Substitutions in a nanobody against a Gordonia DUF4333 protein

Our target is the DUF4333 domain-containing protein from Gordonia phthalatica.

Target sequence: MAGGAASIALLAGCSMTSEISQENLQKEVSAKMTPKLGQIDEVVCEGGLEAKVDATQKCKLKTSGMWREATVTATEVDGDNVKFNINVPPGTTTPPSE

Starting nanobody, numbered sequentially along the chain: QVQLVESGGGLVQPGGSLRLSCVDSRSLISIKDPNWYRQAPGKERELVAALLTSGSTYYADSVKGRFTISRDNAKNTVYLQMRDLKPEDTAVYYCNLDDENDFWYGPWGQGTQVTVSS

A model of the two together, with the target as the first chain:
């Protein structure tokens, strides 16, 4: 019960992003791409994105009734900030496996 | 480190107006894609408005027709003009500056509190 309490003091007041969770990545890809692509019906990523330069993640976007593949790449990590690129090549892809 | 400063929030009656400002001392807003997010208590952060360098704008459905994003390149300042404010607009508002194909994920700055209450 109380055995881990001492470690909490070292975590208080400092937060470092170790990864963007799958759920948050999907929301961010949707938000960031909507102004550029118009309405996005769904984003499904295969996982999260590590907060490490050159980490990648594959996602699929549903827009205009079709699925497109997107690759997300972490390009800069600065404390709790992660800069990432989203590349959506031309063409459609199959719906996500699930 | 990204250092964005939001201001202009406050307490306002329903139907009122506020203009939020966002400045970044380290970058030129003219070459960025500014955007505004908000986070209400117990809710997740949501994109409210975005302005691309092309001049195109995006607004969440809940604020269309009431909010206007703009920039003043001479003052290096991004604005969010909010009109006809409603209690559901109560939130902390955050600005963000993205590059064309490169985007930032957290942490967000301090934000500016908007409270709409009678």
């Amino acid at each position: 019960m109380a055995g881990g309490a001492a470690s909490i003091a070292l975590l208080a007041g400092c937060s470092m992003t170790s990864e963007i969770s799958q759920e948050n990545l999907q929301k961010e890809v949707s938000a960031k791409m909507t102004p550029k692509l118009g309405q996005i019906d769904e984003v499904v990523c295969e996982g999260g994105l590590e907060a490490k330069v050159d980490a990648t993640q594959k996602c699929k976007l549903k827009t205009s009734g079709m699925w497109r593949e997107a690759t997300v790449t972490a390009t800069e990590v600065d404390g709790d900030n992660v800069k990432f690129n989203i590349n959506v090549p031309p063409g459609t892809t199959t719906p996500p496996s699930e | 480190q990204v250092q964005l400063v939001e201001s202009g929030g406050g307490l306002v009656q329903p139907g009122g107006s506020l203009r939020l400002s966002c400045v970044d001392s380290r970058s030129l807003i003219s070459i960025k894609d500014p955007n505004w997010y908000r986070q209400a208590p117990g809710k997740e952060r949501e994109l409210v408005a975005a302005l691309l360098t092309s001049g195109s704008t995006y607004y969440a459905d809940s604020v269309k027709g009431r909010f206007t994003i703009s920039r003043d390149n001479a003052k290096n300042t991004v604005y969010l003009q909010m009109r006809d404010l409603k209690p559901e607009d109560t939130a902390v508002y955050y600005c963000n500056l993205d590059d064309e194909n490169d985007f930032w994920y957290g942490p967000w700055g301090q934000g500016t509190q908007v409270t709409v209450s009678s």

All structures and binding effects here are predictions from computer-generated interfaces, and none has been measured.

1. We begin with N35Y/Y105R. In the nanobody, N35 of CDR1 only grazes target K32, while Y105 of CDR3 rests against target I20, N24, E28 and F84 and hydrogen-bonds to N24. Of the two, parent and mutant, the better predicted binder is the parent. Y35 reaches target K32 and P35, and R105 forms a salt bridge with target E28 but leaves N24 and F84. A charge pair may be poor compensation for an aromatic ring here, though either substitution could be responsible.

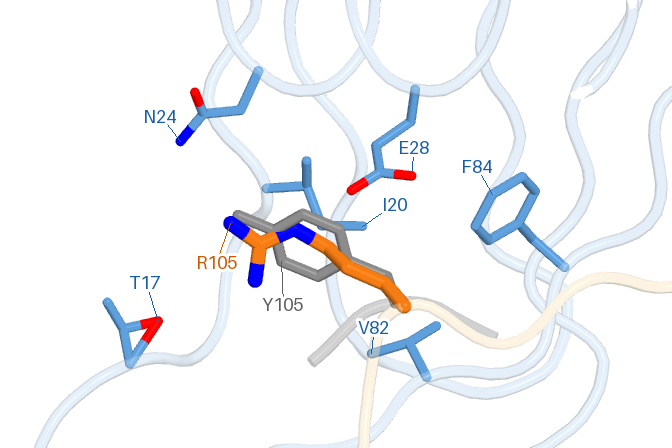
Y105R near target I20, N24, E28 and F84, with the old side chain gray, the new one orange and target residues blue. Each close-up shows one of several predicted models, with close polar atoms joined by dashes; the description keeps to bonds found in a majority of the models.

2. Next comes L52T/Y58R in CDR2, where L52 touches target P35 and Y58 lies against target T34 and P35. Once these substitutions are introduced, the nanobody becomes a weaker binder in the model. T52 still meets the proline, but R58 moves over to target S30 and A31, and the salt bridge from binder D33 to target K36 disappears. Polar side chains probably cover this stretch of helix less well.

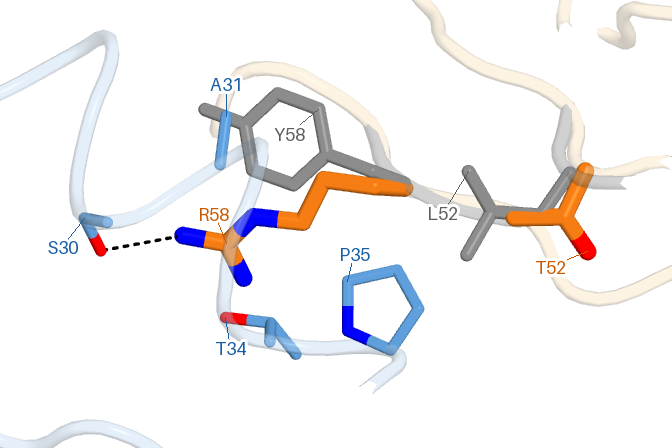
L52T/Y58R near target S30, A31, T34 and P35, with the old binder laid onto the new pose.

3. W104Q changes a CDR3 tryptophan that spreads over target E76, N81, V82 and K83. This mutant is predicted to show weaker binding than the parent. Glutamine retains only the contact with target K83, and the neighboring binder residues D102 and Y105 lose side-chain hydrogen bonds. In this pose, the broad ring seems both to cover the target's strand and to steady the loop.

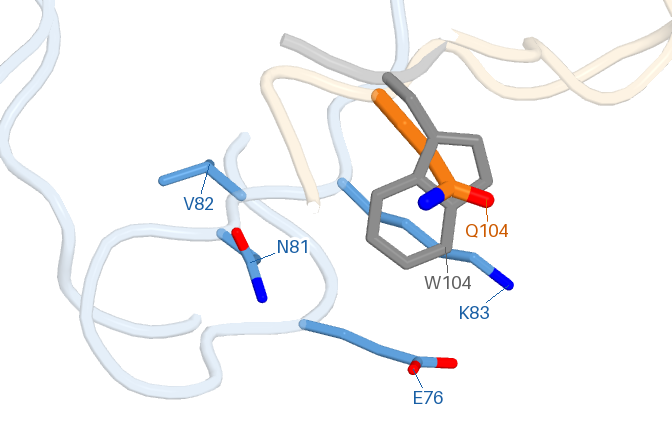
W104Q beside target E76, N81, V82 and K83.

4. Now take N35Q/E100Y. N35 is at the edge of contact with target K32, and E100 in CDR3 makes a backbone hydrogen bond to target K36. Between parent and mutant, the prediction favors the parent by a wide margin. The mutant has no reliable pose, so we have no contacts to explain the result. Removing an acid near the target's lysines might contribute.

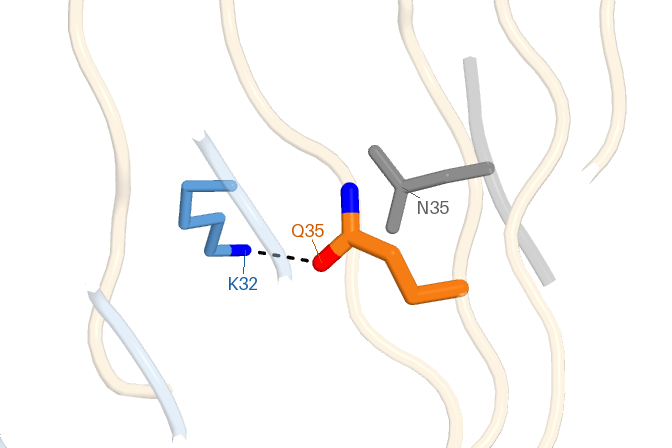
N35Q and target K32.

5. In N101S/Y105F, we change N101 of CDR3, whose backbone hydrogen-bonds to target N85, and remove the hydroxyl that links Y105 to target N24. With both in place, predicted binding weakens. S101 keeps its bond and adds a backbone one to target I86, while F105 preserves the ring's packing but loses the bond to N24. That hydroxyl may matter in this pose, but we cannot separate it from the serine's effect.

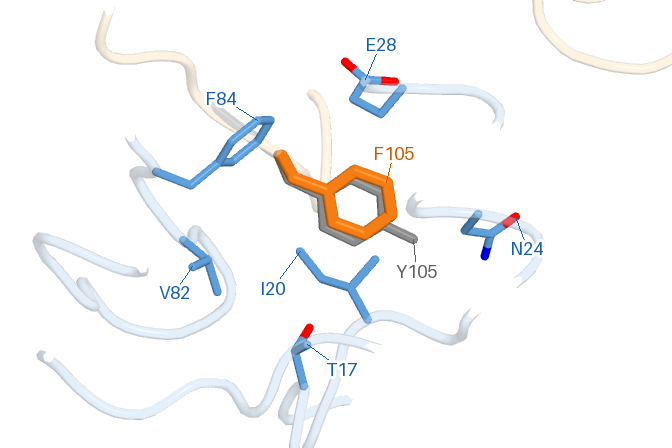
Y105F among target I20, N24, E28 and F84.

6. A50K/Y105D puts charges at A50, a CDR2 residue touching target P35, and at Y105, whose ring sits by target I20, E28 and F84. This mutant is expected to bind far more weakly than the parent. No dependable pose emerges, so we can only reason from chemistry. The lysine would approach a lysine-rich helix, and the aspartate would face an acid and hydrophobic side chains.

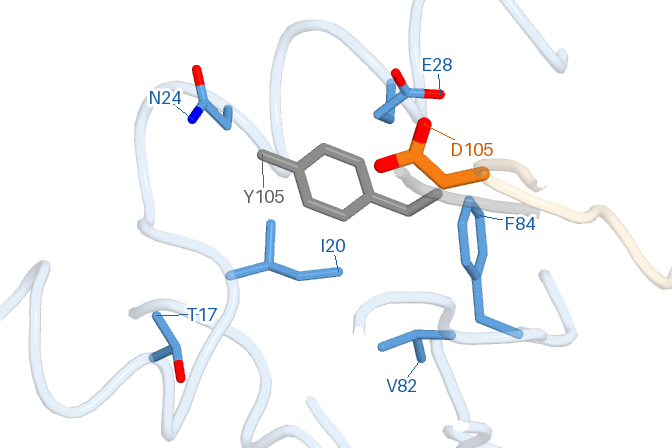
Y105D with target I20, N24, E28 and F84.

7. Y58H replaces the tyrosine lying on target T34 and P35. Of the two, neither parent nor mutant is the clearly better predicted binder. Histidine touches the same residues, which suggests that a smaller flat ring can do the same job. We keep the parent.

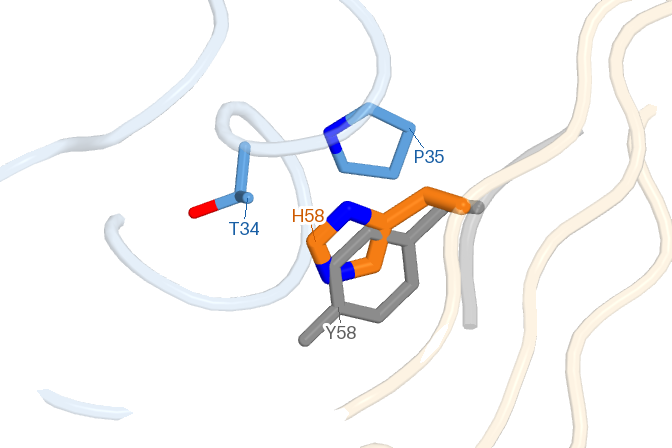
Y58H against target T34 and P35.

8. F103L/G106S alters the part of CDR3 that runs along a target strand. F103 nestles among target K32, M33, K36, F84 and I86, and its backbone pairs with F84; the backbone of G106 pairs with target N81. Once the pair is introduced, the nanobody is modelled as a weaker binder. Its pose is too uncertain to read. Leucine may underfill the space between helix and strand, or the loop may need glycine's flexibility.

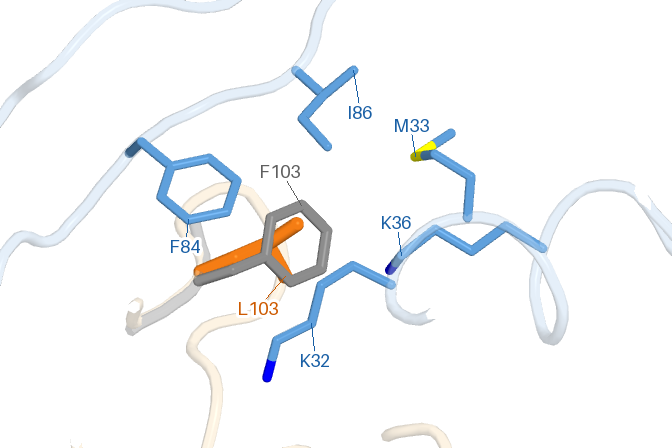
F103L with target K32, M33, K36, F84 and I86.

9. A50M/D102W enlarges A50, next to target P35, and D102 of CDR3, which touches target K83 and hydrogen-bonds to target N85. The mutant is predicted to bind less well than the parent. M50 extends to target K32, and W102 stays on K83 without the bond to N85. Binder D33 also loses its salt bridge to target K36. The added bulk apparently fails to repay these polar losses.

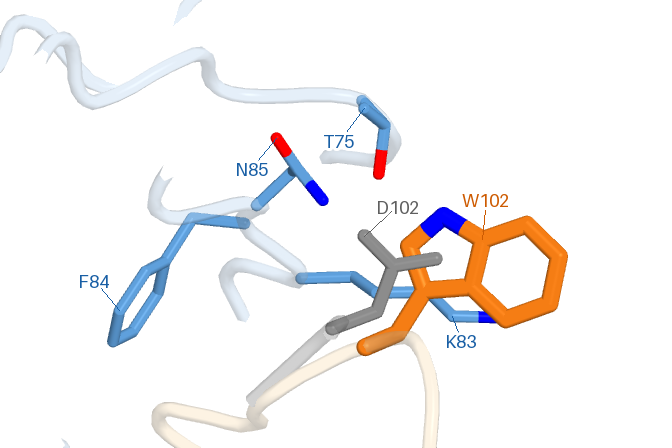
D102W near target T75, K83, F84 and N85.

10. L52Y/W104Q changes the leucine on target P35 together with the tryptophan spanning target E76, N81, V82 and K83. Here the better predicted binder of the two is the mutant, and it becomes our parent. The pose shifts. Y52 packs against P35 and hydrogen-bonds to the backbone of target A31, Q104 touches only K83, and framework E44 picks up target S21. Since W104Q alone was unfavorable, we suspect the new ring at 52, although L52Y is untested alone and the two may act together.

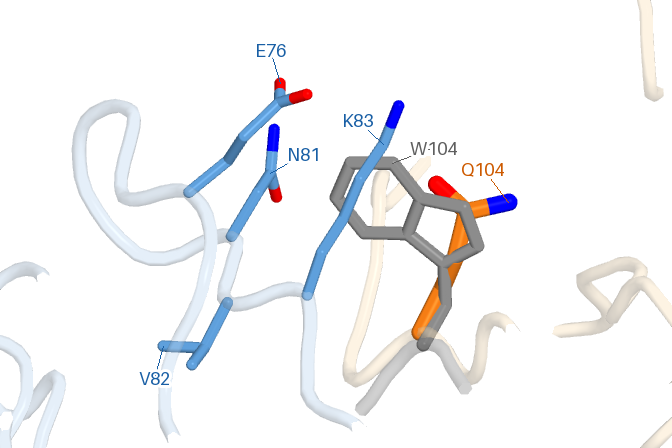
W104Q near target E76, N81, V82 and K83.

11. From this parent we make Y52D/P107K. Y52 engages target A31 and P35, while P107 in CDR3 only brushes target N81. With these substitutions, the nanobody becomes a much weaker predicted binder. D52 still touches P35 but loses the bond to A31, and K107 makes a backbone bond to N81. Framework E44 and E46 let go of target S21 and K27. A small acid is probably a poor cover for proline, though losing the rigidity of P107 could also count.

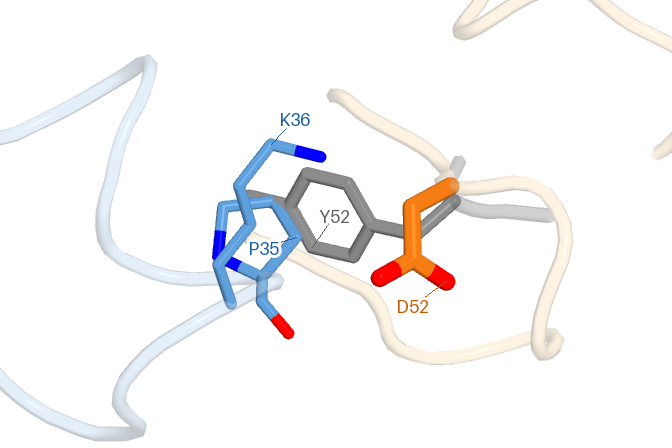
Y52D near target P35 and K36, with the old binder laid onto the new pose.

12. Y52P/Y58W changes both CDR2 tyrosines: Y52, on target A31 and P35, and Y58, which now rests on A31. This mutant is predicted to show far weaker binding than the parent. W58 reaches target K27 as well as A31, while P52 keeps only P35. Proline removes the aromatic surface and may distort the backbone of CDR2, but this pair alone cannot tell us which substitution costs more.

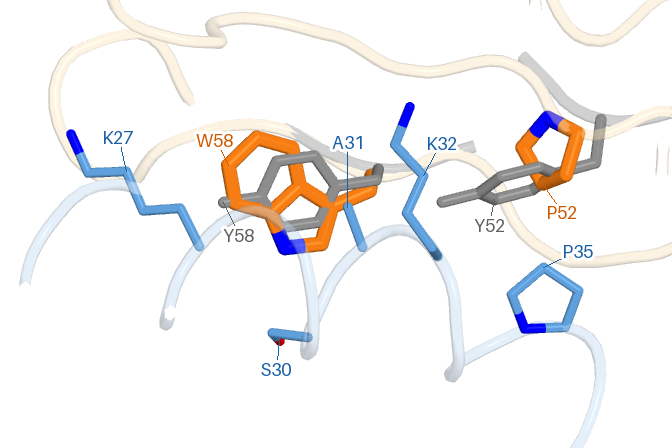
Y52P/Y58W along target K27, S30, A31, K32 and P35.

13. In Q104F/G106S, the outgoing glutamine touches target K83 and the glycine is scarcely in contact with target N81. Of parent and mutant, the parent is predicted to be much the better binder. F104 still meets only K83, and S106 settles against N81. Framework R45 and E46 lose their salt bridges to target D80 and K27, although other contacts appear. The contacts do not fully explain so large a drop, but both mutants carrying G106S have fared worse.

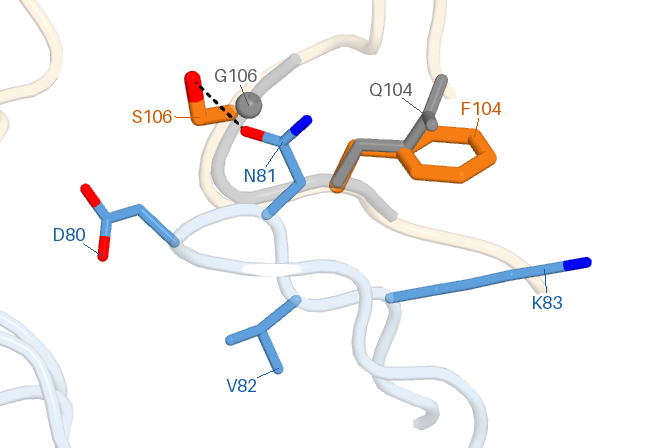
Q104F/G106S beside target D80, N81, V82 and K83.

14. Y52F removes just the hydroxyl from the ring that lies on target P35 and hydrogen-bonds to the backbone of target A31. Once it is introduced, the nanobody becomes a tighter predicted binder, and we carry it forward. F52 gives up that bond and packs against target K32 and P35. So the position seems to want the hydrophobic ring itself. A hydroxyl must shed water on binding, and its hydrogen bond may not have repaid that cost.

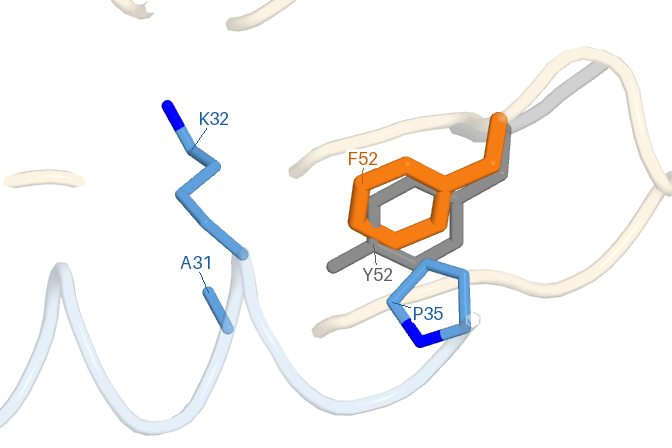
Y52F beside target A31, K32 and P35.

15. P34L/Y58W pairs a change at P34 of CDR1, which has no lasting target contact, with one at Y58, on target A31. This mutant is predicted to bind more strongly than the parent, and it takes the parent's place. L34 makes no steady contact either. W58 covers target K27, S30 and A31 and hydrogen-bonds to S30, while F52 gains target A31 and T34. Broader coverage of the helix is a plausible reason, which would point to proline as the trouble in mutant 12, but L34 could be helping indirectly.

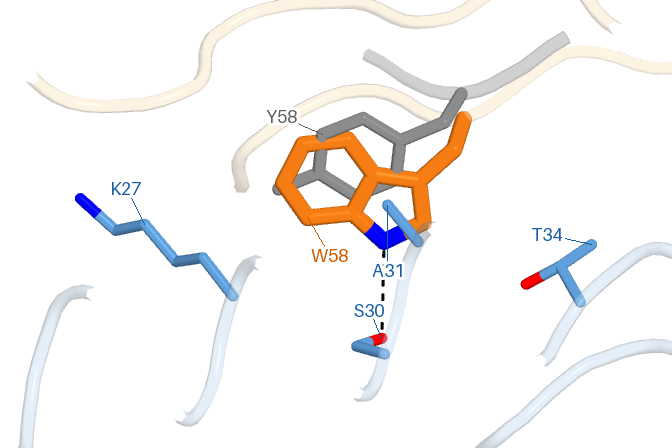
Y58W against target K27, S30, A31 and T34.

16. Y105S shrinks the tyrosine that now packs against target I20, its backbone paired with target V82. Of the two, the parent is by far the better predicted binder. Serine keeps the backbone pairing but loses I20, and framework W108 loses its hydrogen bond to target D80. With this single substitution we can infer that backbone pairing is not enough, and that the large side chain matters.

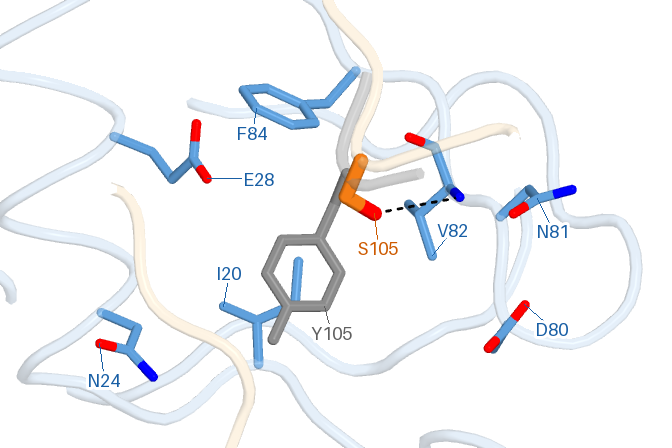
Y105S with target I20, N24, E28, V82 and F84.

The best design overall is mutant 15, which carries P34L/L52F/Y58W/W104Q relative to the start. It is predicted to bind far better than the starting nanobody, and its interface is modelled with confidence.

Final sequence: QVQLVESGGGLVQPGGSLRLSCVDSRSLISIKDLNWYRQAPGKERELVAALFTSGSTWYADSVKGRFTISRDNAKNTVYLQMRDLKPEDTAVYYCNLDDENDFQYGPWGQGTQVTVSS

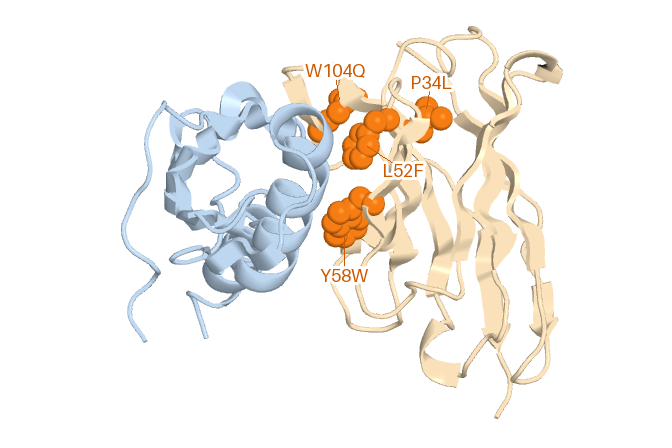
The final complex, with the target pale blue, the binder pale orange and side chains that differ from the start as orange spheres.

So what does this target want? Along its helix, from K27 to P35, the predictions favor aromatic cover from CDR2: phenylalanine at binder position 52 and, in the company of L34, tryptophan at 58. Along its strand, they favor a CDR3 whose backbone pairs with target V82 and F84, with binder F103 wedged between helix and strand and Y105 on target I20. Binder position 104 can be glutamine when 52 is aromatic.

Around this core, the favored design matches charges: binder D98 with target K32, E46 with target K27, and R45 with target D80. The predictions argue against shrinking Y105. They also disfavor mutants with a charge at 105, a small polar residue or proline at 52, a larger residue at 35 or 50, or serine at 106, though each of these came paired with another substitution.